# Fitting a minibinder to a bacterial cyclase family protein

Exposed strand edges need hydrogen-bond partners, while the oily side chains beside them need shelter from water. This site on a bacterial cyclase family protein presents both, with charged residues nearby, and a 67-residue minibinder has to accommodate them together.

All structures and mutation effects here are inferred from computation, and none is measured.

Target sequence: MLNRAVILDVARQIAGGKPDPLPPGFEVTGAHLDATAKAQGVEVKPGDSLLIRTGWGQYFSTDNAKFLGEQSPGPGQDAARWIIDHKVRLAGDDTATFEKRPAAYGKELFSVHMMLLADSGIYIMENANLEPVGDAKVGVALLVVTPLKIEGATGSALRVLALA

Starting binder: MIEAEIEVPATDNPYEDGDNIADAIEKYFKERGVLVVELSGTIDPDPEDLFDFNKPEDGYYVFKIKL

Backbone model:
């Protein structure tokens, strides 16, 4: 896949320009996406890929138990509607689950996955390393995804490049 | 503005082809002063439908890229 990507550094927007991760359990909303896009001077267009930096990826190497824990920040249902309404092709972030943990509004597990994958045919990218693009303050890139067809395999990451 | 035409030899191994494509694109744009960052990550569902890289008839993938 070669596709235009918008990188929204929500963590940096909330932290007043600092790279600090979003707090545990922080719900990324459509209002956060709008405010971040405005602050970065970028626009999400129909057919774009969207990458949301939560900063949670900092814990991947420094505190992996926290990274995989049940309190990662991420999109909830409000942000999922925003993504659908903007006709996003692929939505990704820097967490293991993409969507906020614990699940919003009680016991509804994977509601964001259902809204994007099953109902809207929008791909989800998880575990993206967004710290280098966050540090470089990249708002728009060409996303390059090369095929990794491994049925039943658990260990091969996709080759994912951002050109900016 | 950079307009690129990048040719990549095809193999009989789609994983080798994927790596060769990524390496060729990365090299081309790095040599021209473009920032290239490898993100890593996983995609759900199986991303087969995201790959427009059909097997070429003449043994080469051709990428026309405008930045």
């Amino acid at each position: 896949m070669l596709n235009r990507a918008v990188i929204l550094d929500v963590a940096r927007q909330i932290a007043g320009g600092k790279p600090d991760p979003l707090p545990p359990g922080f719900e990324v909303t459509g209002a956060h996406l709008d405010a971040t896009a405005k602050a970065q001077g970028v626009e999400v267009k129909p057919g774009d890929s969207l990458l949301i930096r939560t900063g949670w990826g900092q814990y991947f190497s420094t505190d992996n138990a926290k990274f995989l824990g049940e309190q990662s920040p991420g999109p909830g249902q409000d942000a999922a509607r925003w993504i659908i309404d903007h006709k996003v092709r692929l939505a990704g972030d820097d967490t293991a689950t993409f969507e906020k943990r614990p699940a919003a509004y009680g016991k509804e597990l994977f509601s964001v996955h259902m809204m994007l994958l099953a109902d809207s045919g929008i791909y989800i990218m998880e575990n993206a390393n967004l710290e280098p693009v966050g540090d470089a303050k990249v708002g728009v890139a060409l996303l390059v995804v090369t095929p990794l067809k491994i049925e039943g395999a658990t260990g091969s990451a996709l080759r994912v490049l951002a050109l900016a | 503005m950079i307009e690129a035409e990048i040719e990549v030899p095809a193999t009989d191994n789609p994983y080798e082809d994927g790596d060769n494509i990524a390496d060729a694109i990365e090299k081309y744009f790095k040599e021209r002063g473009v920032l290239v960052v490898e993100l890593s990550g996983t995609i759900d569902p199986d991303p087969e439908d995201l790959f427009d890289f059909n097997k070429p008839e003449d043994g080469y993938y051709v990428f026309k890229i405008k930045l």

Each design mutates the parent sequence, meaning the best binder so far, and replaces it only if predicted binding improves. Mutated positions always belong to the binder.

## E to A at position 48

Binder E48 sits in a loop without steady target contact. Alanine here: keep or toss?

Either. Predicted binding is unaffected. Alanine finds no steady partner, suggesting that this side chain matters little to the interface.

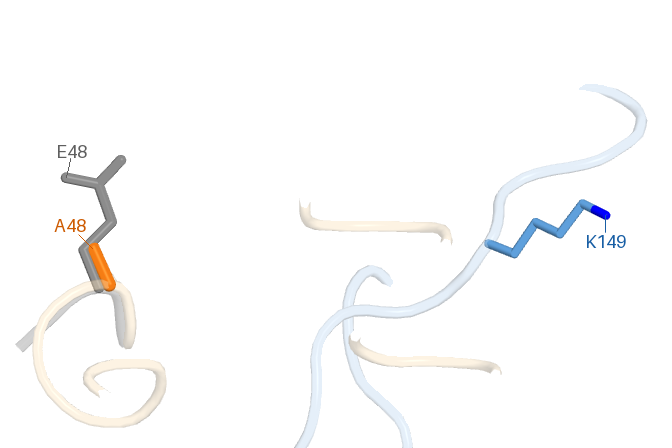
E to A at position 48, with the old side chain gray, the new one orange and target K149 blue. Dashes in these pictures mark polar contacts in a single prediction; the text follows the consensus of the predictions, so the two can differ.

## G to Y at position 41

Binder G41, in the second strand, grazes target E126, N127, A128 and L158. What's the verdict on tyrosine?

Unfavourable, with weaker predicted binding. Y41 gains a backbone hydrogen bond to target L158, but binder T42 loses its own to target E126. The ring may disturb the strand's seating.

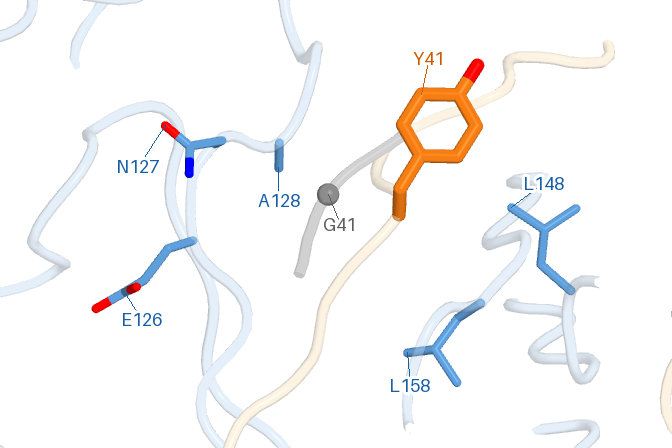
G to Y at position 41, with target E126, N127, A128 and L158.

## E to S at position 38, F to W at 53, I to Y at 65

Binder E38 forms a salt bridge with target R159 and touches L161. F53 contacts target M1, L2 and T146, and I65 also meets target L2. Does the triple mutant improve on the parent sequence?

No, predicted binding declines sharply. Serine loses the salt bridge, tryptophan retains only target L2, and tyrosine adds target L142. The lost charge pair is a plausible cause, though it is not isolated.

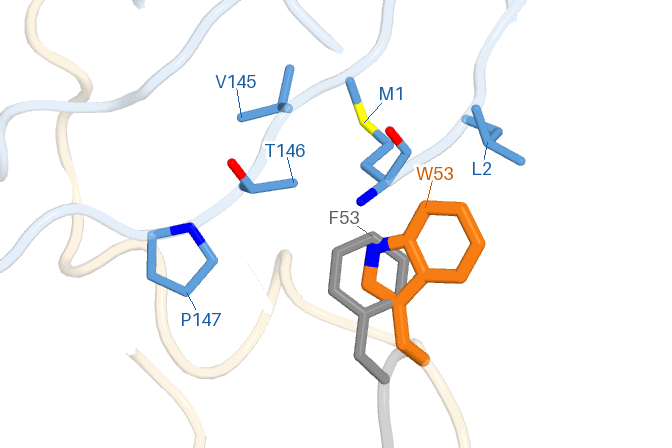
F to W at position 53, with target M1, L2 and T146.

## S to Y at position 40, G to Y at 41, D to R at 44

Binder S40 and G41 skim the target loop around N127. D44 bonds to the backbone of target I124, near the like-charged E126. Keep or toss these mutations?

Toss; predicted binding worsens. Arginine keeps the backbone bond, pairs with target E126 and touches L117. Y41 meets target M125, while Y40 makes only glancing contacts. Since Y41 also hurts alone, it may outweigh any benefit from the charge pair.

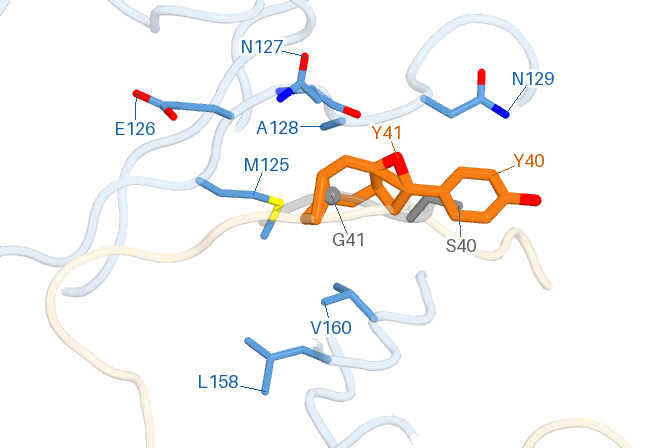
S to Y at position 40 and G to Y at 41, with target M125 through N129.

## D to R at position 23, L to F at 50, L to S at 67

Binder D23 pairs with target R159, L50 contacts target M1 and Y123, and L67 rests against target L142 and L163. What's the verdict on changing all three?

Unfavourable, with much weaker predicted binding. Phenylalanine adds target L90 and V145, but serine abandons its hydrophobic patch and arginine replaces a salt bridge with like charges. Either loss could contribute.

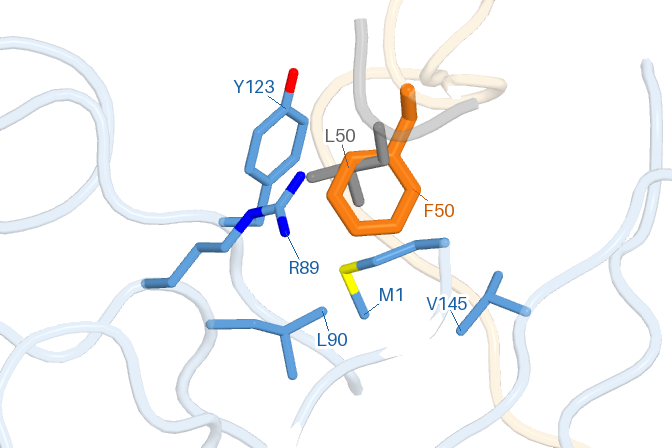
L to F at position 50, with target M1, L90, Y123 and V145.

## I to M at position 25

Binder I25, on the helix, lies against target V144 and L163. Does methionine improve on the parent sequence?

No, predicted binding is on a par. Methionine only brushes target L2, V144 and L161, so looser packing seems tolerable here.

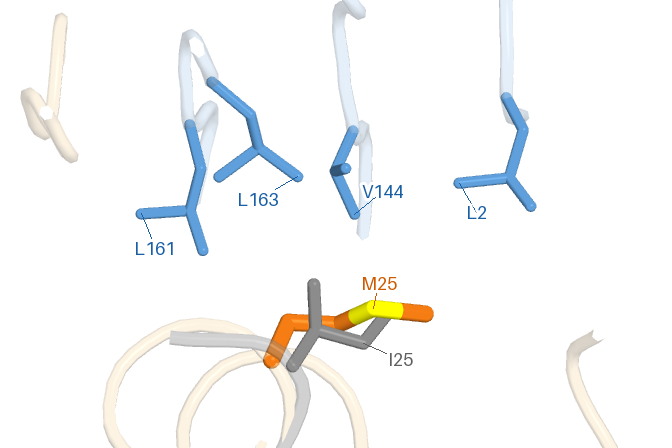
I to M at position 25, with target V144, L161 and L163.

## E to A at position 26, F to R at 29, V to A at 37

Binder E26 grazes target L161, and F29 covers target L163. V37 contacts target P132 and V133 while bonding to the A162 backbone. Keep or toss this set?

Toss; predicted binding worsens greatly. At these positions only the backbone bond survives, and binder D23 and E38 also lose their salt bridges to target R159. Stripping two hydrophobic contacts may loosen the wider interface.

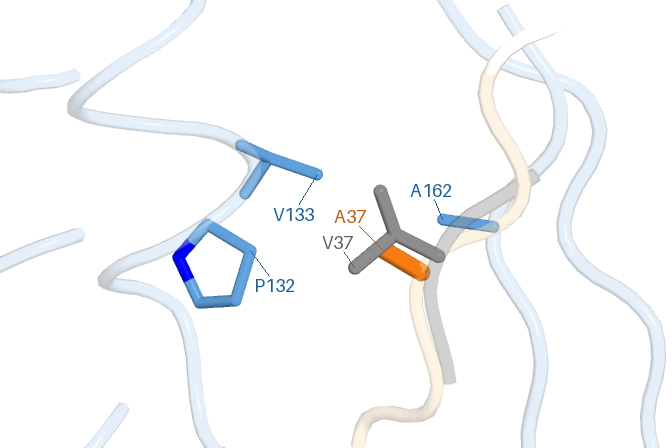
V to A at position 37, with target P132, V133 and A162.

## I to V at position 21

Binder I21 reaches from the helix to target T146. What's the verdict on valine?

Neutral. Predicted binding is unchanged. One carbon shorter, valine hardly reaches that threonine, suggesting the contact is dispensable.

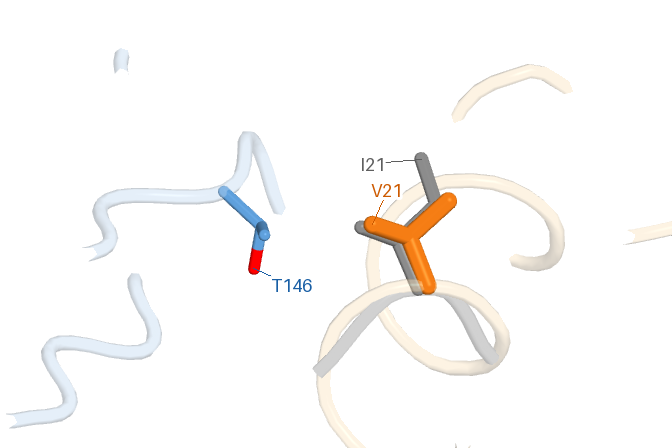
I to V at position 21, with target T146.

## F to L at position 53

The binder's loop residue F53 leans on target M1, L2 and T146. Does leucine improve on the parent sequence?

No, modelled binding is comparable. Leucine makes no lasting contact, so the ring apparently contributes less than its several partners suggest.

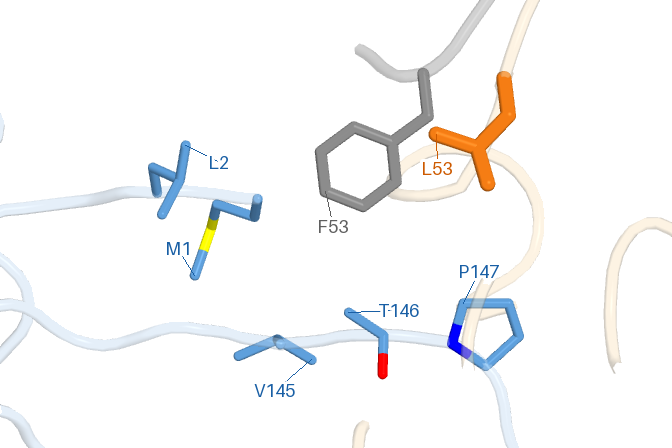
F to L at position 53, with target M1, L2 and T146.

## F to M at position 63

Binder F63, in the third strand, touches target L2. Methionine: keep or toss?

Either. Predicted binding is unaffected. That contact disappears, while binder D49 gains a hydrogen bond to target Y123. The loss may be minor or compensated.

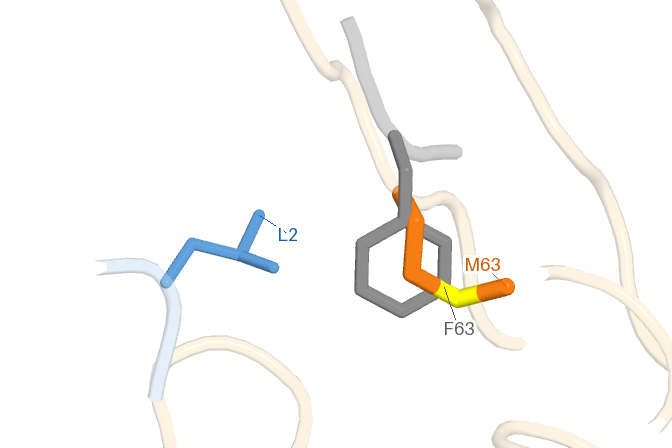
F to M at position 63, with target L2.

## I to L at position 21, I to Y at 43, F to S at 53

Binder I21 meets target T146, and F53 meets target M1, L2 and T146. I43 nestles among target L90, Y123, M125, V145 and L158. What's the verdict on this combination?

Unfavourable, with far weaker predicted binding. The binder cannot be placed reliably, so its new contacts are unknown. Tyrosine may overcrowd the hydrophobic cluster, but the other mutations could share the blame.

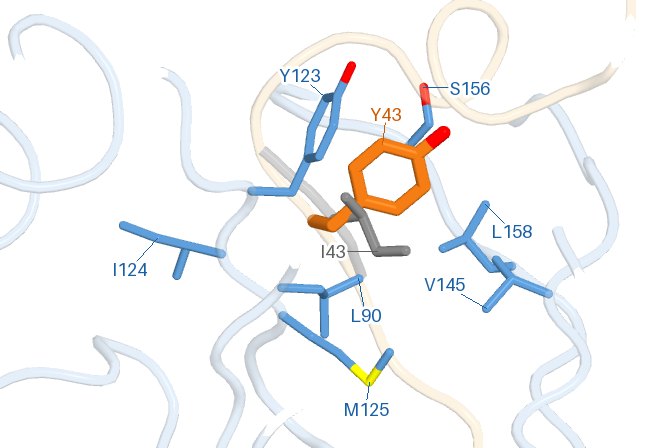
I to Y at position 43, with target L90, Y123, M125, V145 and L158.

## F to Y at position 29

Binder F29 extends from the helix onto target L163. Does tyrosine improve on the parent sequence?

No, predicted binding declines. Tyrosine touches the same leucine, so the contacts do not explain the result. Its hydroxyl may be costly to bury in oily surroundings.

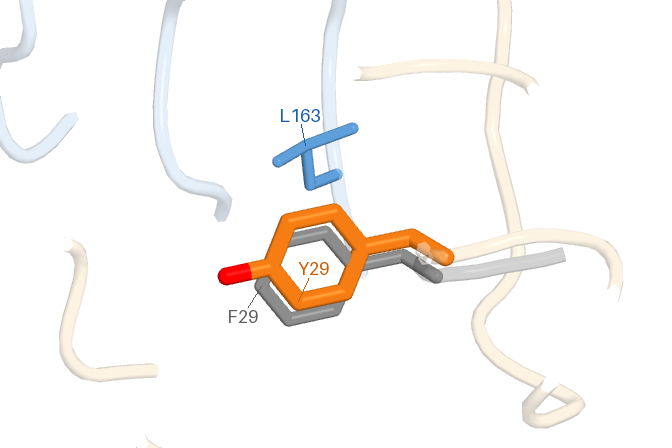
F to Y at position 29, with target L163.

## V to I at position 34

The binder's loop residue V34 brushes target L163 and A164. Isoleucine: keep or toss?

Either. Computed binding is unaffected. Isoleucine merely grazes target A164, so its extra carbon seems to find little to cover.

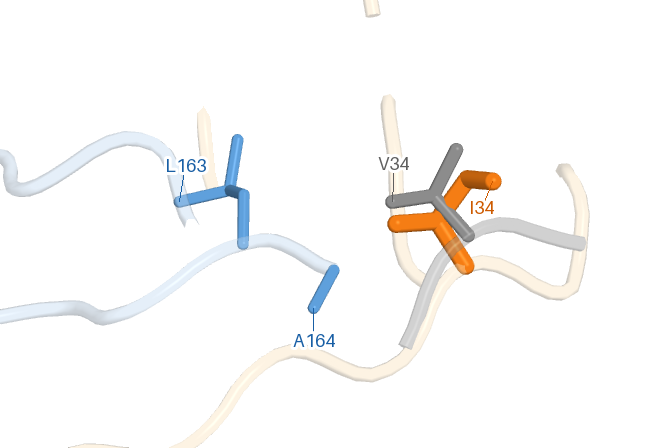
V to I at position 34, with target L163 and A164.

## L to M at position 35, V to L at 36, E to S at 38

Binder L35 bonds to the backbone of target A164, V36 touches target L163, and E38 engages target R159 and L161. What's the verdict on these strand mutations?

Unfavourable, with weaker predicted binding. Methionine adds target A136 and V138, and leucine retains target L163, but serine loses the salt bridge. Both designs containing S38 suffer, which implicates it without proving the case.

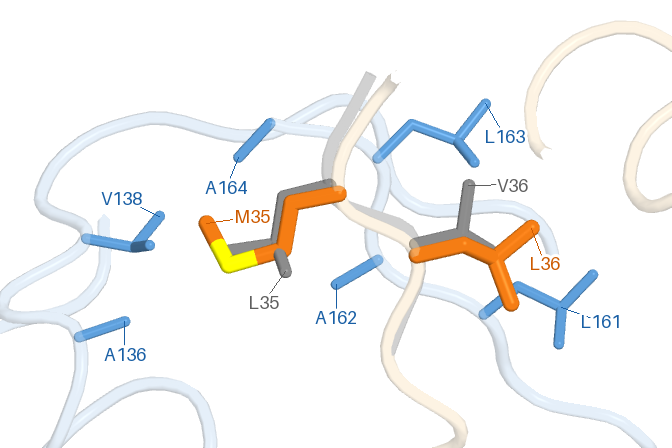
L to M at position 35 and V to L at 36, with target A136, V138, L163 and A164.

## L to F at position 39

Binder L39 lies against target L130, V160 and A162, with backbone bonds to N129 and V160. Does phenylalanine improve on the parent sequence?

Yes, predicted binding improves, and F39 is carried forward. It contacts target L51, A128, N129, L130, V133 and V160. The bond to target V160 stays, and binder S40 takes over the one to target N129. The larger ring probably fills this mostly hydrophobic pocket more completely.

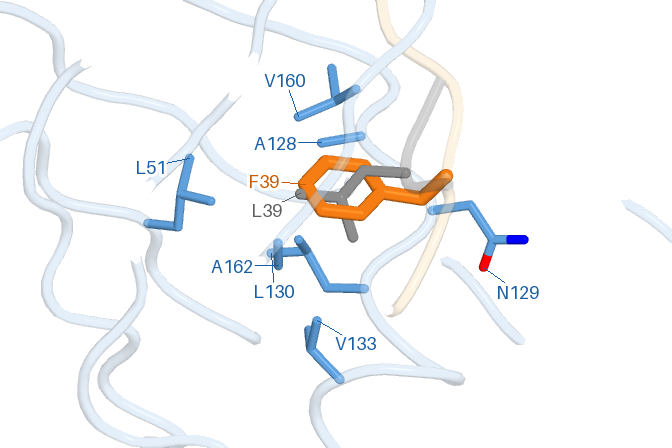
L to F at position 39, with target L51, L130, V133 and V160.

## F to L at position 51

The binder's loop residue F51 covers target V145, T146, P147 and L158. Leucine: keep or toss?

Either. Predicted binding is unaffected, so F51 stays. Leucine retains only target T146 and P147, suggesting that a smaller hydrophobic group suffices.

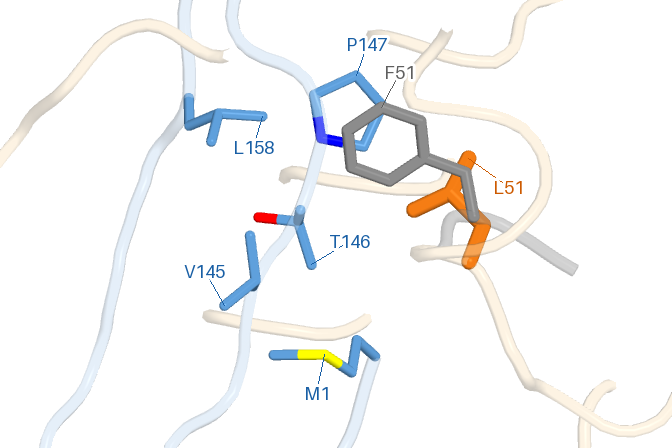
F to L at position 51, with target V145, T146, P147 and L158.

## P to I at position 14, A to T at 22, P to V at 45

On the binder's helix, P14 grazes target P147 and A22 touches target R159. In a loop, P45 meets target L117. What's the verdict on this trio?

Favourable: predicted binding improves, and all three enter the parent sequence. Isoleucine settles against target P147, threonine hydrogen-bonds to target T146 and adds L161, and valine adds target Y123. Threonine's hydroxyl and methyl plausibly suit its mixed surroundings, but no single mutation can take the credit.

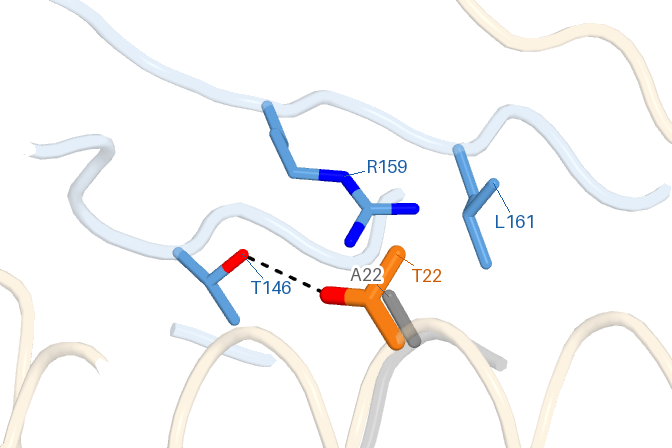
A to T at position 22, with target T146, R159 and L161.

## I to P at position 43

Binder I43 now contacts target Y123, S156 and L158, and its backbone hydrogen-bonds to S156. Does proline improve on the parent sequence?

Yes, predicted binding improves, and P43 is retained. Proline gives up those hydrogen bonds and lies against target S156, A157 and L158. Binder T42 and D44 gain packing against target E126 and I124, respectively. The compact ring may hold the backbone in a shape that seats its neighbours better.

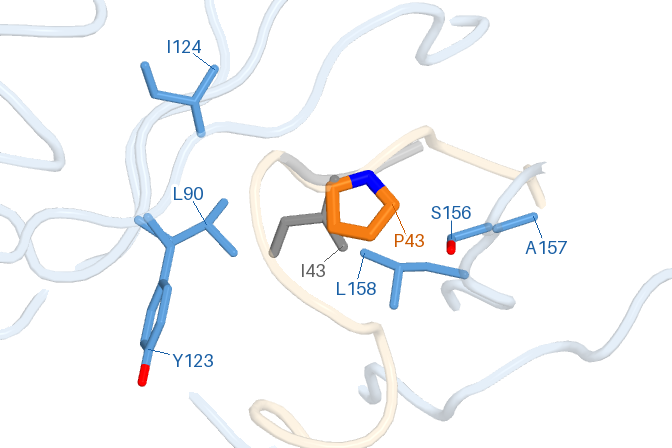
I to P at position 43, with target Y123, S156, A157 and L158.

## E to Q at position 26

Binder E26 now rests on target L161. Glutamine: keep or toss?

Either. Predicted binding is unaffected, so E26 stays. The similarly shaped glutamine keeps the contact, suggesting that charge matters little here.

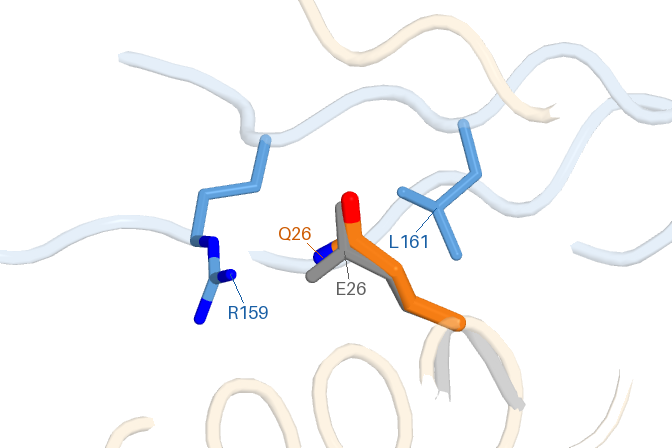
E to Q at position 26, with target R159 and L161.

## What this target wants

The best design combines L to F at position 39, P to I at 14, A to T at 22, P to V at 45 and I to P at 43. Its predicted binding is far better than the starting binder's, and its interface is modelled with confidence.

Final binder: MIEAEIEVPATDNIYEDGDNITDAIEKYFKERGVLVVEFSGTPDVDPEDLFDFNKPEDGYYVFKIKL

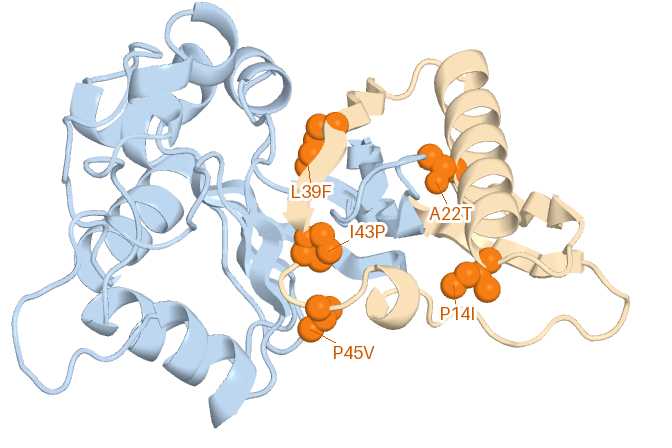
The final complex, with the target pale blue, the binder pale orange and side chains that differ from the start as orange spheres.

The predictions favor a binder strand and adjoining loop whose backbone, at positions 35, 37, 39, 41, 42 and 44, bonds to target A164, A162, V160, L158, E126 and I124. Along it, they favor a large hydrophobic ring at 39, glycine over tyrosine at 41, and compact proline at 43.

On the helix, phenylalanine is preferred to tyrosine at 29. Evidence from combined mutations also supports acids at 23 and 38, which join binder D19 around target R159, threonine at 22, and hydrophobic side chains at 37, 45 and 67.

The substitutions tried singly at 21, 25, 26, 34, 48, 51, 53 and 63 make little predicted difference. The changes to avoid are tyrosine at 29 or 41 and, less certainly, tyrosine at 43, removing acidic partners of target R159, or uncovering the hydrophobic patches around target V133 and L163.